Nanobody edits against a DUF2524 family protein

The target is a DUF2524 family protein from Bacillaceae, and the sequence used here may be just one domain of it. The binder, a nanobody (VHH), sits against a helical surface that mixes charged and hydrophobic side chains.

Target sequence: MDKDEQAHKEFLEEQLQWCKEQDCVLAEIEIKLHEMKKIAQYALNHELTAIEIEQFNAQLNELKVEVHFLEKQLHSVVH

Starting nanobody: QVQLVESGGGLVQAGGSLRLSCAASGFISSIKIMAWYRQAPGKQRELVAAINRGDITAYADFVKGRFTISRGNAKNTVYLQMNSLSVEDTAVYYCATHSGPTLNTETAYWGQGTQVTVSS

In silico complex, binder last:
């Protein structure tokens, strides 16, 4: 009879799955922040037209929201 | 494989409210995120709000506090409650679904859009 060992195994399997999901979220955040950095660097090095400014602002807004969305998923762990 | 139908758009006076609805059908088990986008004439399409399966929500900076995304009792339906509308909110509003944890518009499924017009 090893109900305690089975419960422990199930707990560890759940923690492993959680770690895999957190790792996936962190990787996506890194990708999005890198893309935001590229856009900002391009804008600093170039004189942009009004159309380009609107396009870059739309891209940056979407990336920022996506990063916040992903960050909220990480915060479900704290506490 | 996913079909989306938006509804609830229309003409409203500034300061008014509208509630948009989006119903998904087809291969809905693949949906991880449902989101609202909008596109005003001559402007780029922009994200408004998103909600995932765990009911975690996110909002664009320009709409936070005025709009609320929510999920209906049917898990394939989302709403956008839009309050304190202004002329700048005039646009076609699109519902979209994403199968991954990100808002990748290249792989999203899109509705046909519903027009929201705010008069001064």
């Amino acid at each position: 009879m090893d109900k305690d060992e089975q419960a422990h195994k199930e707990f560890l399997e759940e923690q492993l799955q959680w770690c895999k999901e957190q790792d996936c979220v962190l990787a996506e955040i890194e990708i999005k922040l890198h893309e935001m950095k590229k856009i900002a660097q391009y804008a600093l090095n170039h004189e942009l037209t009004a159309i380009e400014i609107e396009q870059f602002n739309a891209q940056l807004n979407e990336l920022k929201v996506e990063v916040h969305f992903l960050e909220k998923q990480l915060h479900s762990v704290v506490h | 494989q996913v079909q989306l139908v938006e509804s609830g758009g229309g003409l409203v006076q500034a300061g008014g409210s509208l509630r948009l609805s989006c119903a998904a059908s087809g291969f809905i088990s693949s949906i991880k995120i449902m989101a609202w986008y909008r596109q005003a004439p001559g402007k780029q399409r922009e994200l408004v709000a998103a909600i995932n399966r765990g009911d975690i929500t996110a909002y664009a900076d320009f709409v936070k506090g005025r709009f609320t995304i929510s999920r209906g009792n049917a898990k394939n339906t989302v709403y956008l409650q839009m309050n304190s509308l202004s002329v700048e909110d005039t646009a076609v509003y699109y519902c979209a679904t994403h199968s991954g944890p990100t808002l990748n518009t290249e792989t999203a499924y899109w509705g046909q859009g519903t027009q929201v017009t705010v008069s001064s």

Every structure and outcome here is predicted by a structural model, and none has been verified by measurement. Residues are numbered sequentially along each chain, not by an antibody scheme. Each round edits the parent sequence, meaning the best design so far, and is judged against it.

1. Binder Leu103, in CDR3, rests against target Glu66 and forms a backbone hydrogen bond with it. If the binder carried L103H, would its predicted binding get stronger? No, it would weaken instead. The variant has no reliable modelled position on the target, so its contacts cannot be read. A polar ring may be a poor substitute for leucine's aliphatic side chain.

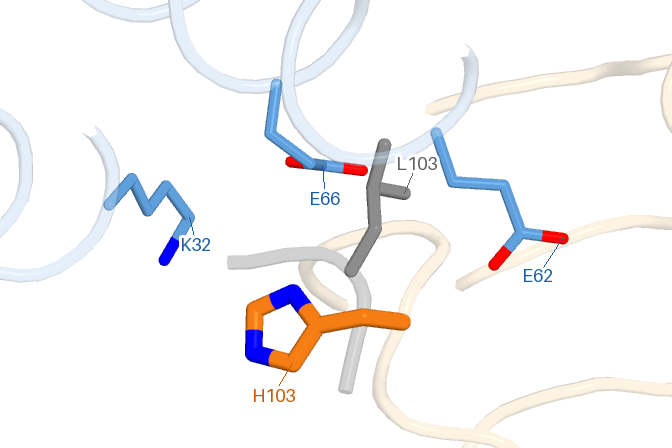
L103H near target Lys32, Glu62 and Glu66, with the old side chain in gray, the new one in orange and target residues in blue. These views use one predicted model apiece and draw its polar contacts as dashes; only those that persist from model to model count as bonds in the text.

2. Binder Ala58, in CDR2, lies against the ring of target Phe69. Weaker or stronger: the binder with A58W? Weaker, the model predicts. It cannot place this variant with confidence. Tryptophan probably needs far more room than the alanine methyl group occupies beside Phe69.

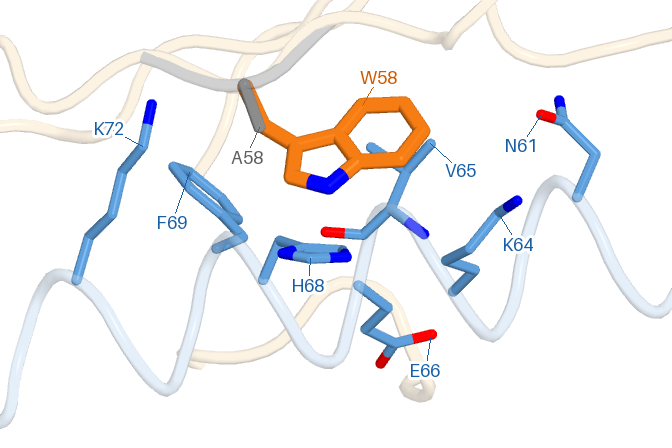
A58W laid onto the parent's pose, with target residues including Val65, His68, Phe69 and Lys72.

3. The parent sequence still has Leu103 against target Glu66. Does L103K cost us anything in binding? Yes, some predicted binding is lost. A lysine near a glutamate might suggest a salt bridge, but no dependable arrangement of the complex emerges to support one. As with histidine, giving up a compact nonpolar side chain may be the cause.

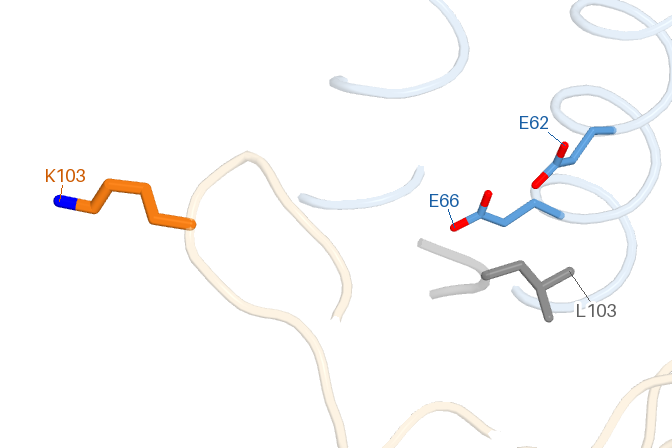
L103K laid onto the parent's pose, beside target Glu62 and Glu66.

4. Binder Tyr59, in CDR2, only grazes target Val65. How does the Y59N variant bind compared with the parent sequence? It is predicted to bind about as well, and the edit is not kept. Asparagine also just brushes Val65, while binder Ile56 loses touch with target Gln73. Position 59 seems too peripheral for this exchange to matter.

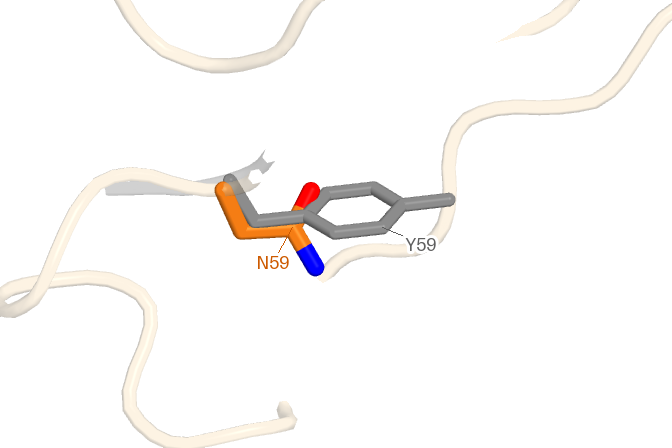
Y59N, with no target residue close enough to be drawn.

5. Binder Ile56, in CDR2, touches target Phe69, Lys72 and Gln73. If the binder carried I56T, would its binding get stronger? No, predicted binding would stay about the same, so Ile56 stays. Threonine keeps only the Lys72 contact, and binder Asn52 eases off Phe69. The extra packing from isoleucine apparently adds little.

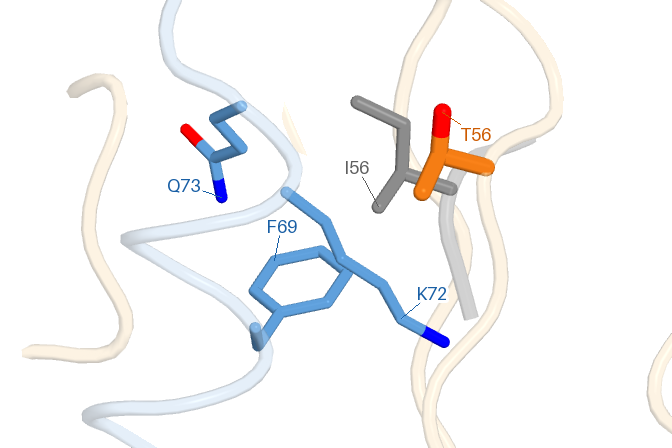
I56T with target Phe69, Lys72 and Gln73.

6. Back in CDR3, binder Leu103 meets target Glu66 through packing and a backbone hydrogen bond. Weaker or stronger: the binder with L103Y? Weaker, by prediction. The placement of the variant is too uncertain to assign contacts. A large ring with a polar tip may fit poorly in the space leucine occupies.

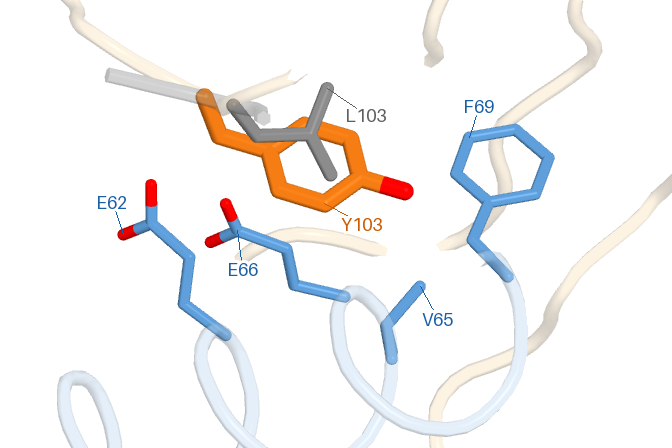
L103Y with target Glu62, Val65, Glu66 and Phe69.

7. Binder Thr57, in CDR2, makes a backbone hydrogen bond to target Lys72. Does T57I cost us anything? No, predicted binding holds about level, and the parent sequence is unchanged. The bond survives, plausibly because it does not need the threonine side chain. Elsewhere, binder Lys32 gains a salt bridge to target Glu21, and binder Pro101 engages target Val25 and Gln73. Losses may offset these gains: binder Gln44 and Asn52 ease off target Gln55 and Phe69 respectively, and binder Leu103 loses its hydrogen bond to target Glu66.

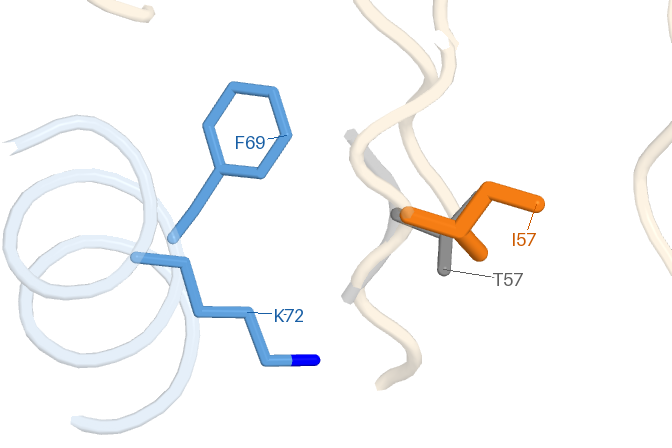
T57I with target Phe69 and Lys72.

8. Binder Thr105, in CDR3, scarcely reaches target Glu62. How does the T105K variant compare with the parent sequence? It is predicted to bind more tightly and becomes the new parent. The longer, positively charged lysine forms a salt bridge with Glu62, the likely source of the gain. Binder Pro101 also picks up target Cys24 and a backbone hydrogen bond to Gln73, and binder Leu103 reaches target Phe69. Binder Gln44, Leu47 and Asn52 give up some packing.

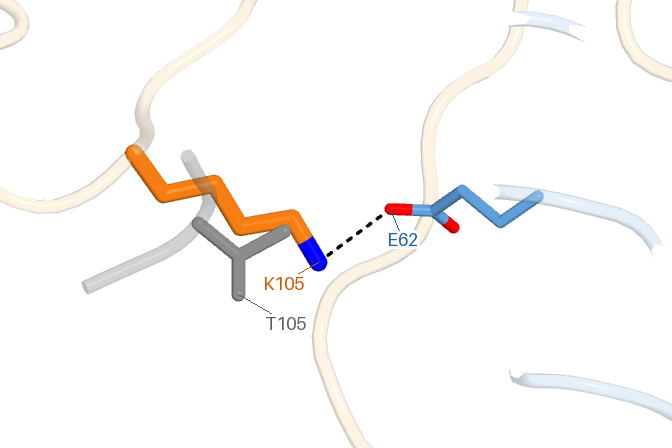
T105K with target Glu62.

9. Binder Ile33, in CDR1, leans on target Phe69. If the binder carried I33V, would its predicted binding get stronger? Yes, it would, and the edit is carried forward. Valine, one carbon smaller, still touches Phe69, while binder Leu47 gains packing against target Glu62 and binder Pro101 against target Leu70. The trimmed side chain may let the surfaces settle closer together.

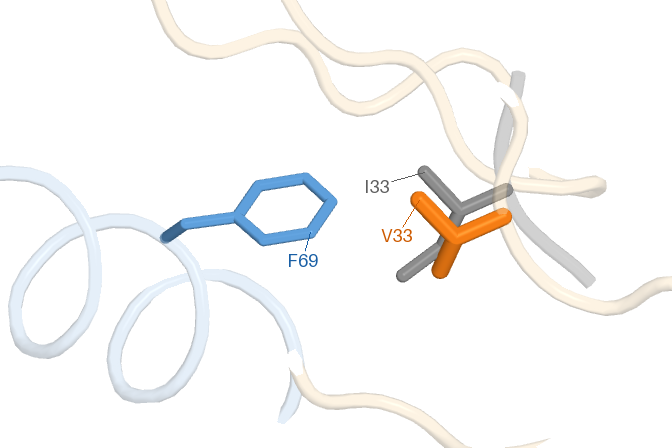
I33V with target Phe69.

10. Binder Lys105 now holds the salt bridge to target Glu62. Weaker or stronger: the binder with K105I? Weaker, in the model. Isoleucine finds no lasting contact with the target, and a backbone hydrogen bond from binder framework residue Leu47 to Glu62 disappears too. The likely reason is that a hydrocarbon side chain offers the carboxylate no partner.

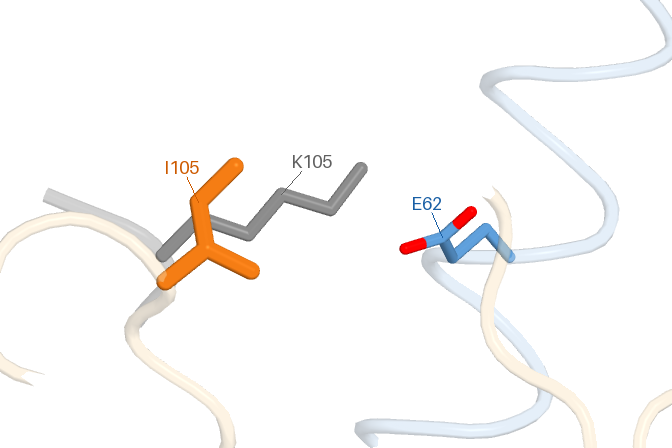
K105I with target Glu62.

11. In the current parent sequence, Leu103 lies against target Glu66 and Phe69. Does L103Y cost us anything in this setting? Yes, a great deal of predicted binding is lost. Tyrosine hydrogen-bonds to target Lys32 and touches both it and Glu66, but leaves Phe69. Binder Leu47 loses its hydrogen bond to target Glu62, and binder Thr102 comes off target Glu28. Making room for the ring probably disturbs more than the new bond repays.

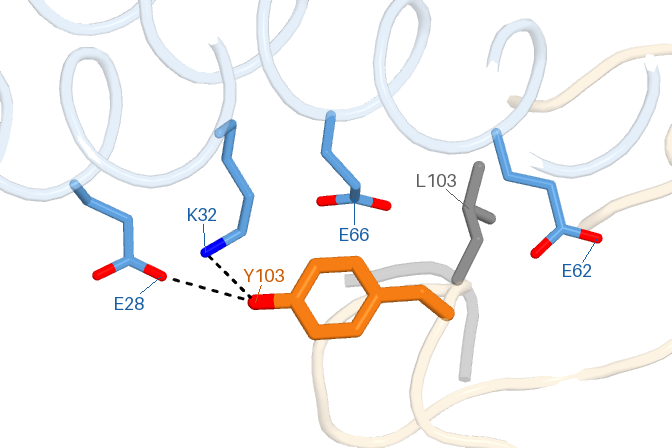
L103Y with the parent laid onto the new pose, near target Glu28, Lys32, Glu62 and Glu66.

12. Binder Lys105 pairs its charge with target Glu62. How does the K105H variant bind compared with the parent sequence? It is predicted to bind far more weakly. Histidine, shorter and mostly neutral, makes a hydrogen bond to Glu62 in place of the salt bridge. Binder Leu103 regains its backbone bond to target Glu66, but binder Leu47 loses its own to Glu62, and binder Pro101 lifts off target Cys24 and Val25. That wider disturbance may explain why the drop is so large.

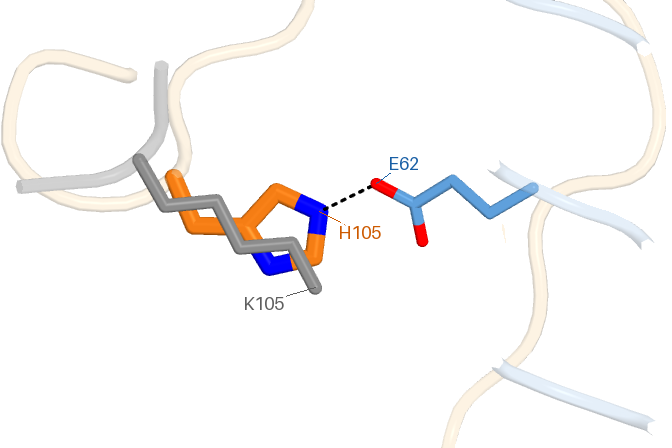
K105H with target Glu62.

13. Binder Leu103 remains in contact with target Glu66 and Phe69. If the binder carried L103V, would its binding get stronger? No, it is expected to stay about the same, and leucine is retained. Valine keeps only the Glu66 contact. Binder Pro101 gains target Glu28, while binder Thr102 trades Glu28 for target Leu70. Set beside histidine, lysine and tyrosine, this suggests that position 103 suits a modest aliphatic side chain.

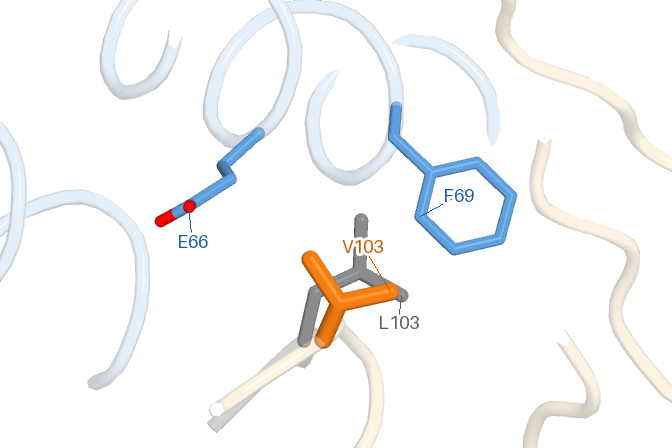
L103V with target Glu66 and Phe69.

14. Binder His98, in CDR3, has no consistent contact with the target. Weaker or stronger: the binder with H98S? Stronger, by prediction, and the edit joins the parent sequence. Serine makes no consistent contact either, but the contacts along its loop shift: Pro101 gains target Glu28, Thr102 gains target Phe69 and Leu70, and Leu103 lets go of target Glu66 and Phe69. The effect appears indirect, perhaps because a smaller residue lets CDR3 lie differently.

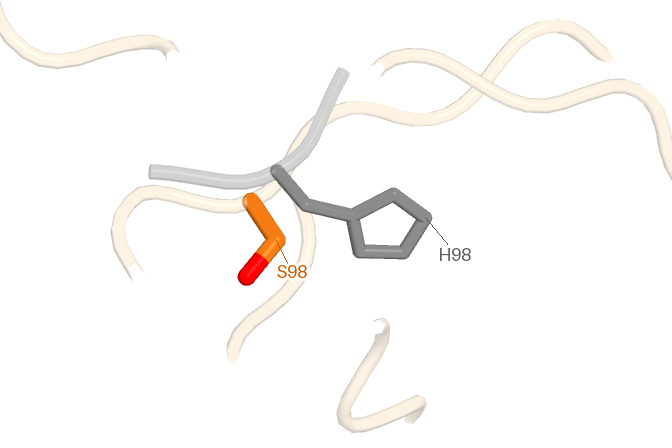
H98S, with no target residue near enough to be drawn.

15. The new parent sequence keeps the salt bridge from Lys105 to target Glu62. Does K105T, a return to the starting residue, cost us anything? Yes, predicted binding drops. Threonine makes no stable contact with the target, and no other contacts change. This is the cleanest sign that the salt bridge itself contributes.

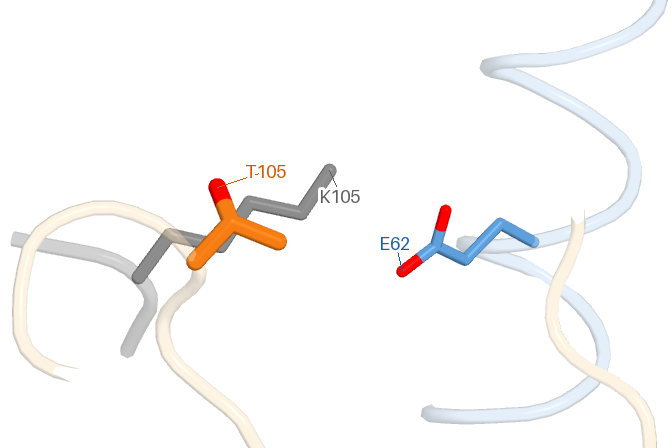
K105T with target Glu62.

16. Binder Asn52, in CDR2, only skims target Phe69 and Gln73. How does the N52L variant compare with the parent sequence? Its predicted binding is far weaker. Leucine presses against both target residues, while binder Thr102 loses its contact with Phe69. Leucine may crowd CDR3 away from the ring, though the contacts alone do not explain so large a loss.

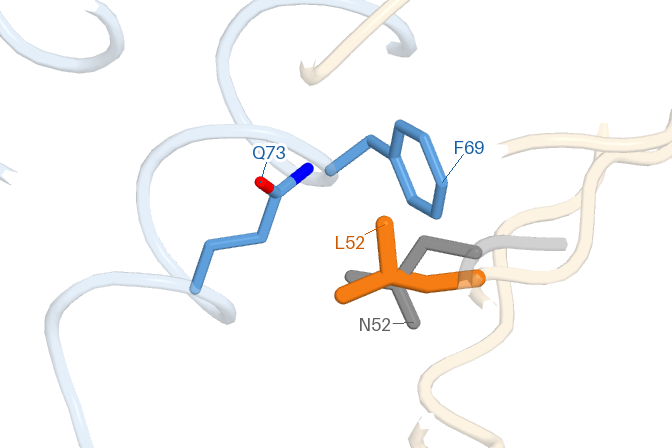
N52L with target Phe69 and Gln73.

17. Binder Thr102, in CDR3, nestles against target Phe69 and Leu70. If the binder carried T102K, would its predicted binding get stronger? No, it would weaken sharply. Lysine leaves those residues and forms a salt bridge with target Glu28, which also puts it against the like-charged target Lys32. Binder Pro101 loses Glu28, and binder Leu47 loses its hydrogen bond to target Glu62. Repulsion and lost hydrophobic packing probably outweigh the gains, which include binder Leu47 touching target Val65 and binder Asp61 pairing with target Lys64.

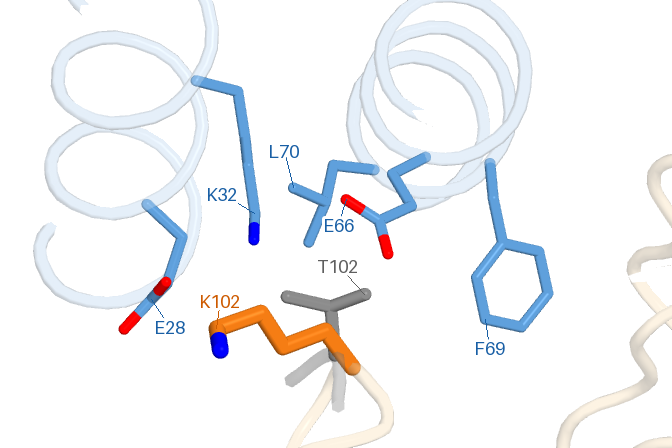
T102K with target Glu28, Lys32, Glu66, Phe69 and Leu70.

18. Binder Pro101, in CDR3, sits among target Cys24, Val25, Glu28 and Leu70, with a backbone hydrogen bond to Gln73. Weaker or stronger: the binder with P101M? Weaker, the model predicts. Methionine keeps Cys24, Val25 and the hydrogen bond but misses Glu28 and Leu70, while binder Leu47 gains target Val65. Proline's compact ring probably fits this spot and steadies the loop better than a flexible chain does.

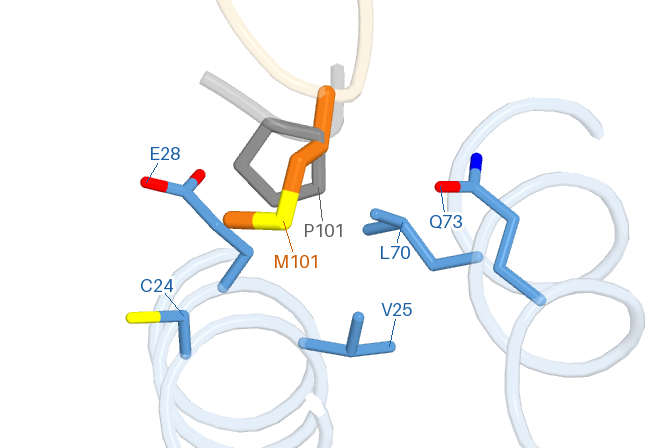
P101M with target Cys24, Val25, Glu28, Leu70 and Gln73.

The best design overall carries I33V/H98S/T105K. It is predicted to bind far better than the starting nanobody, with moderate confidence in the modelled interface.

Final nanobody: QVQLVESGGGLVQAGGSLRLSCAASGFISSIKVMAWYRQAPGKQRELVAAINRGDITAYADFVKGRFTISRGNAKNTVYLQMNSLSVEDTAVYYCATSSGPTLNKETAYWGQGTQVTVSS

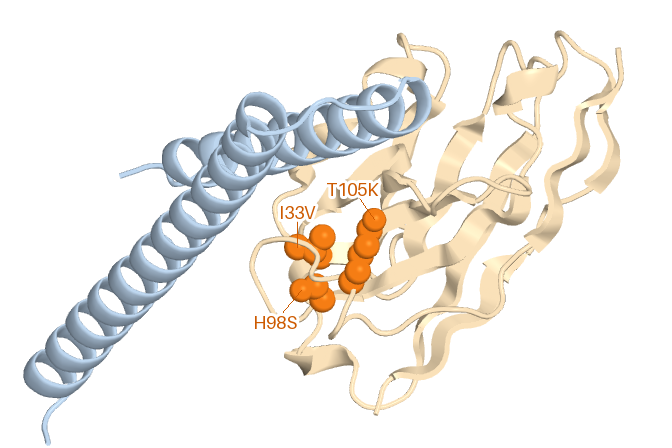
The final complex, with the target in pale blue, the binder in pale orange and the side chains changed by I33V/H98S/T105K as orange spheres.

What does this target want from a binder? The predictions favor a close fit around target Phe69, supplied by binder Val33, Ala50, Ile56, Ala58 and Thr102. Modest side chains suit this area: valine over isoleucine at 33, alanine over tryptophan at 58, and asparagine over leucine at nearby 52. Binder position 57 adds a backbone hydrogen bond to target Lys72 with either threonine or isoleucine, and positions 56 and 59 tolerate the smaller polar residues tried.

In CDR3, the predictions favor proline at 101 against target Cys24, Val25, Glu28 and Leu70, threonine at 102, leucine or valine at 103, and serine over histidine at 98. They also favor lysine at 105 to pair with target Glu62, which binder Leu47 engages as well. They argue against rings or lysine at 103, lysine at 102 near target Lys32, and giving up the positive charge at 105. A new hydrogen bond or salt bridge can still come with weaker predicted binding when the surrounding contacts are displaced.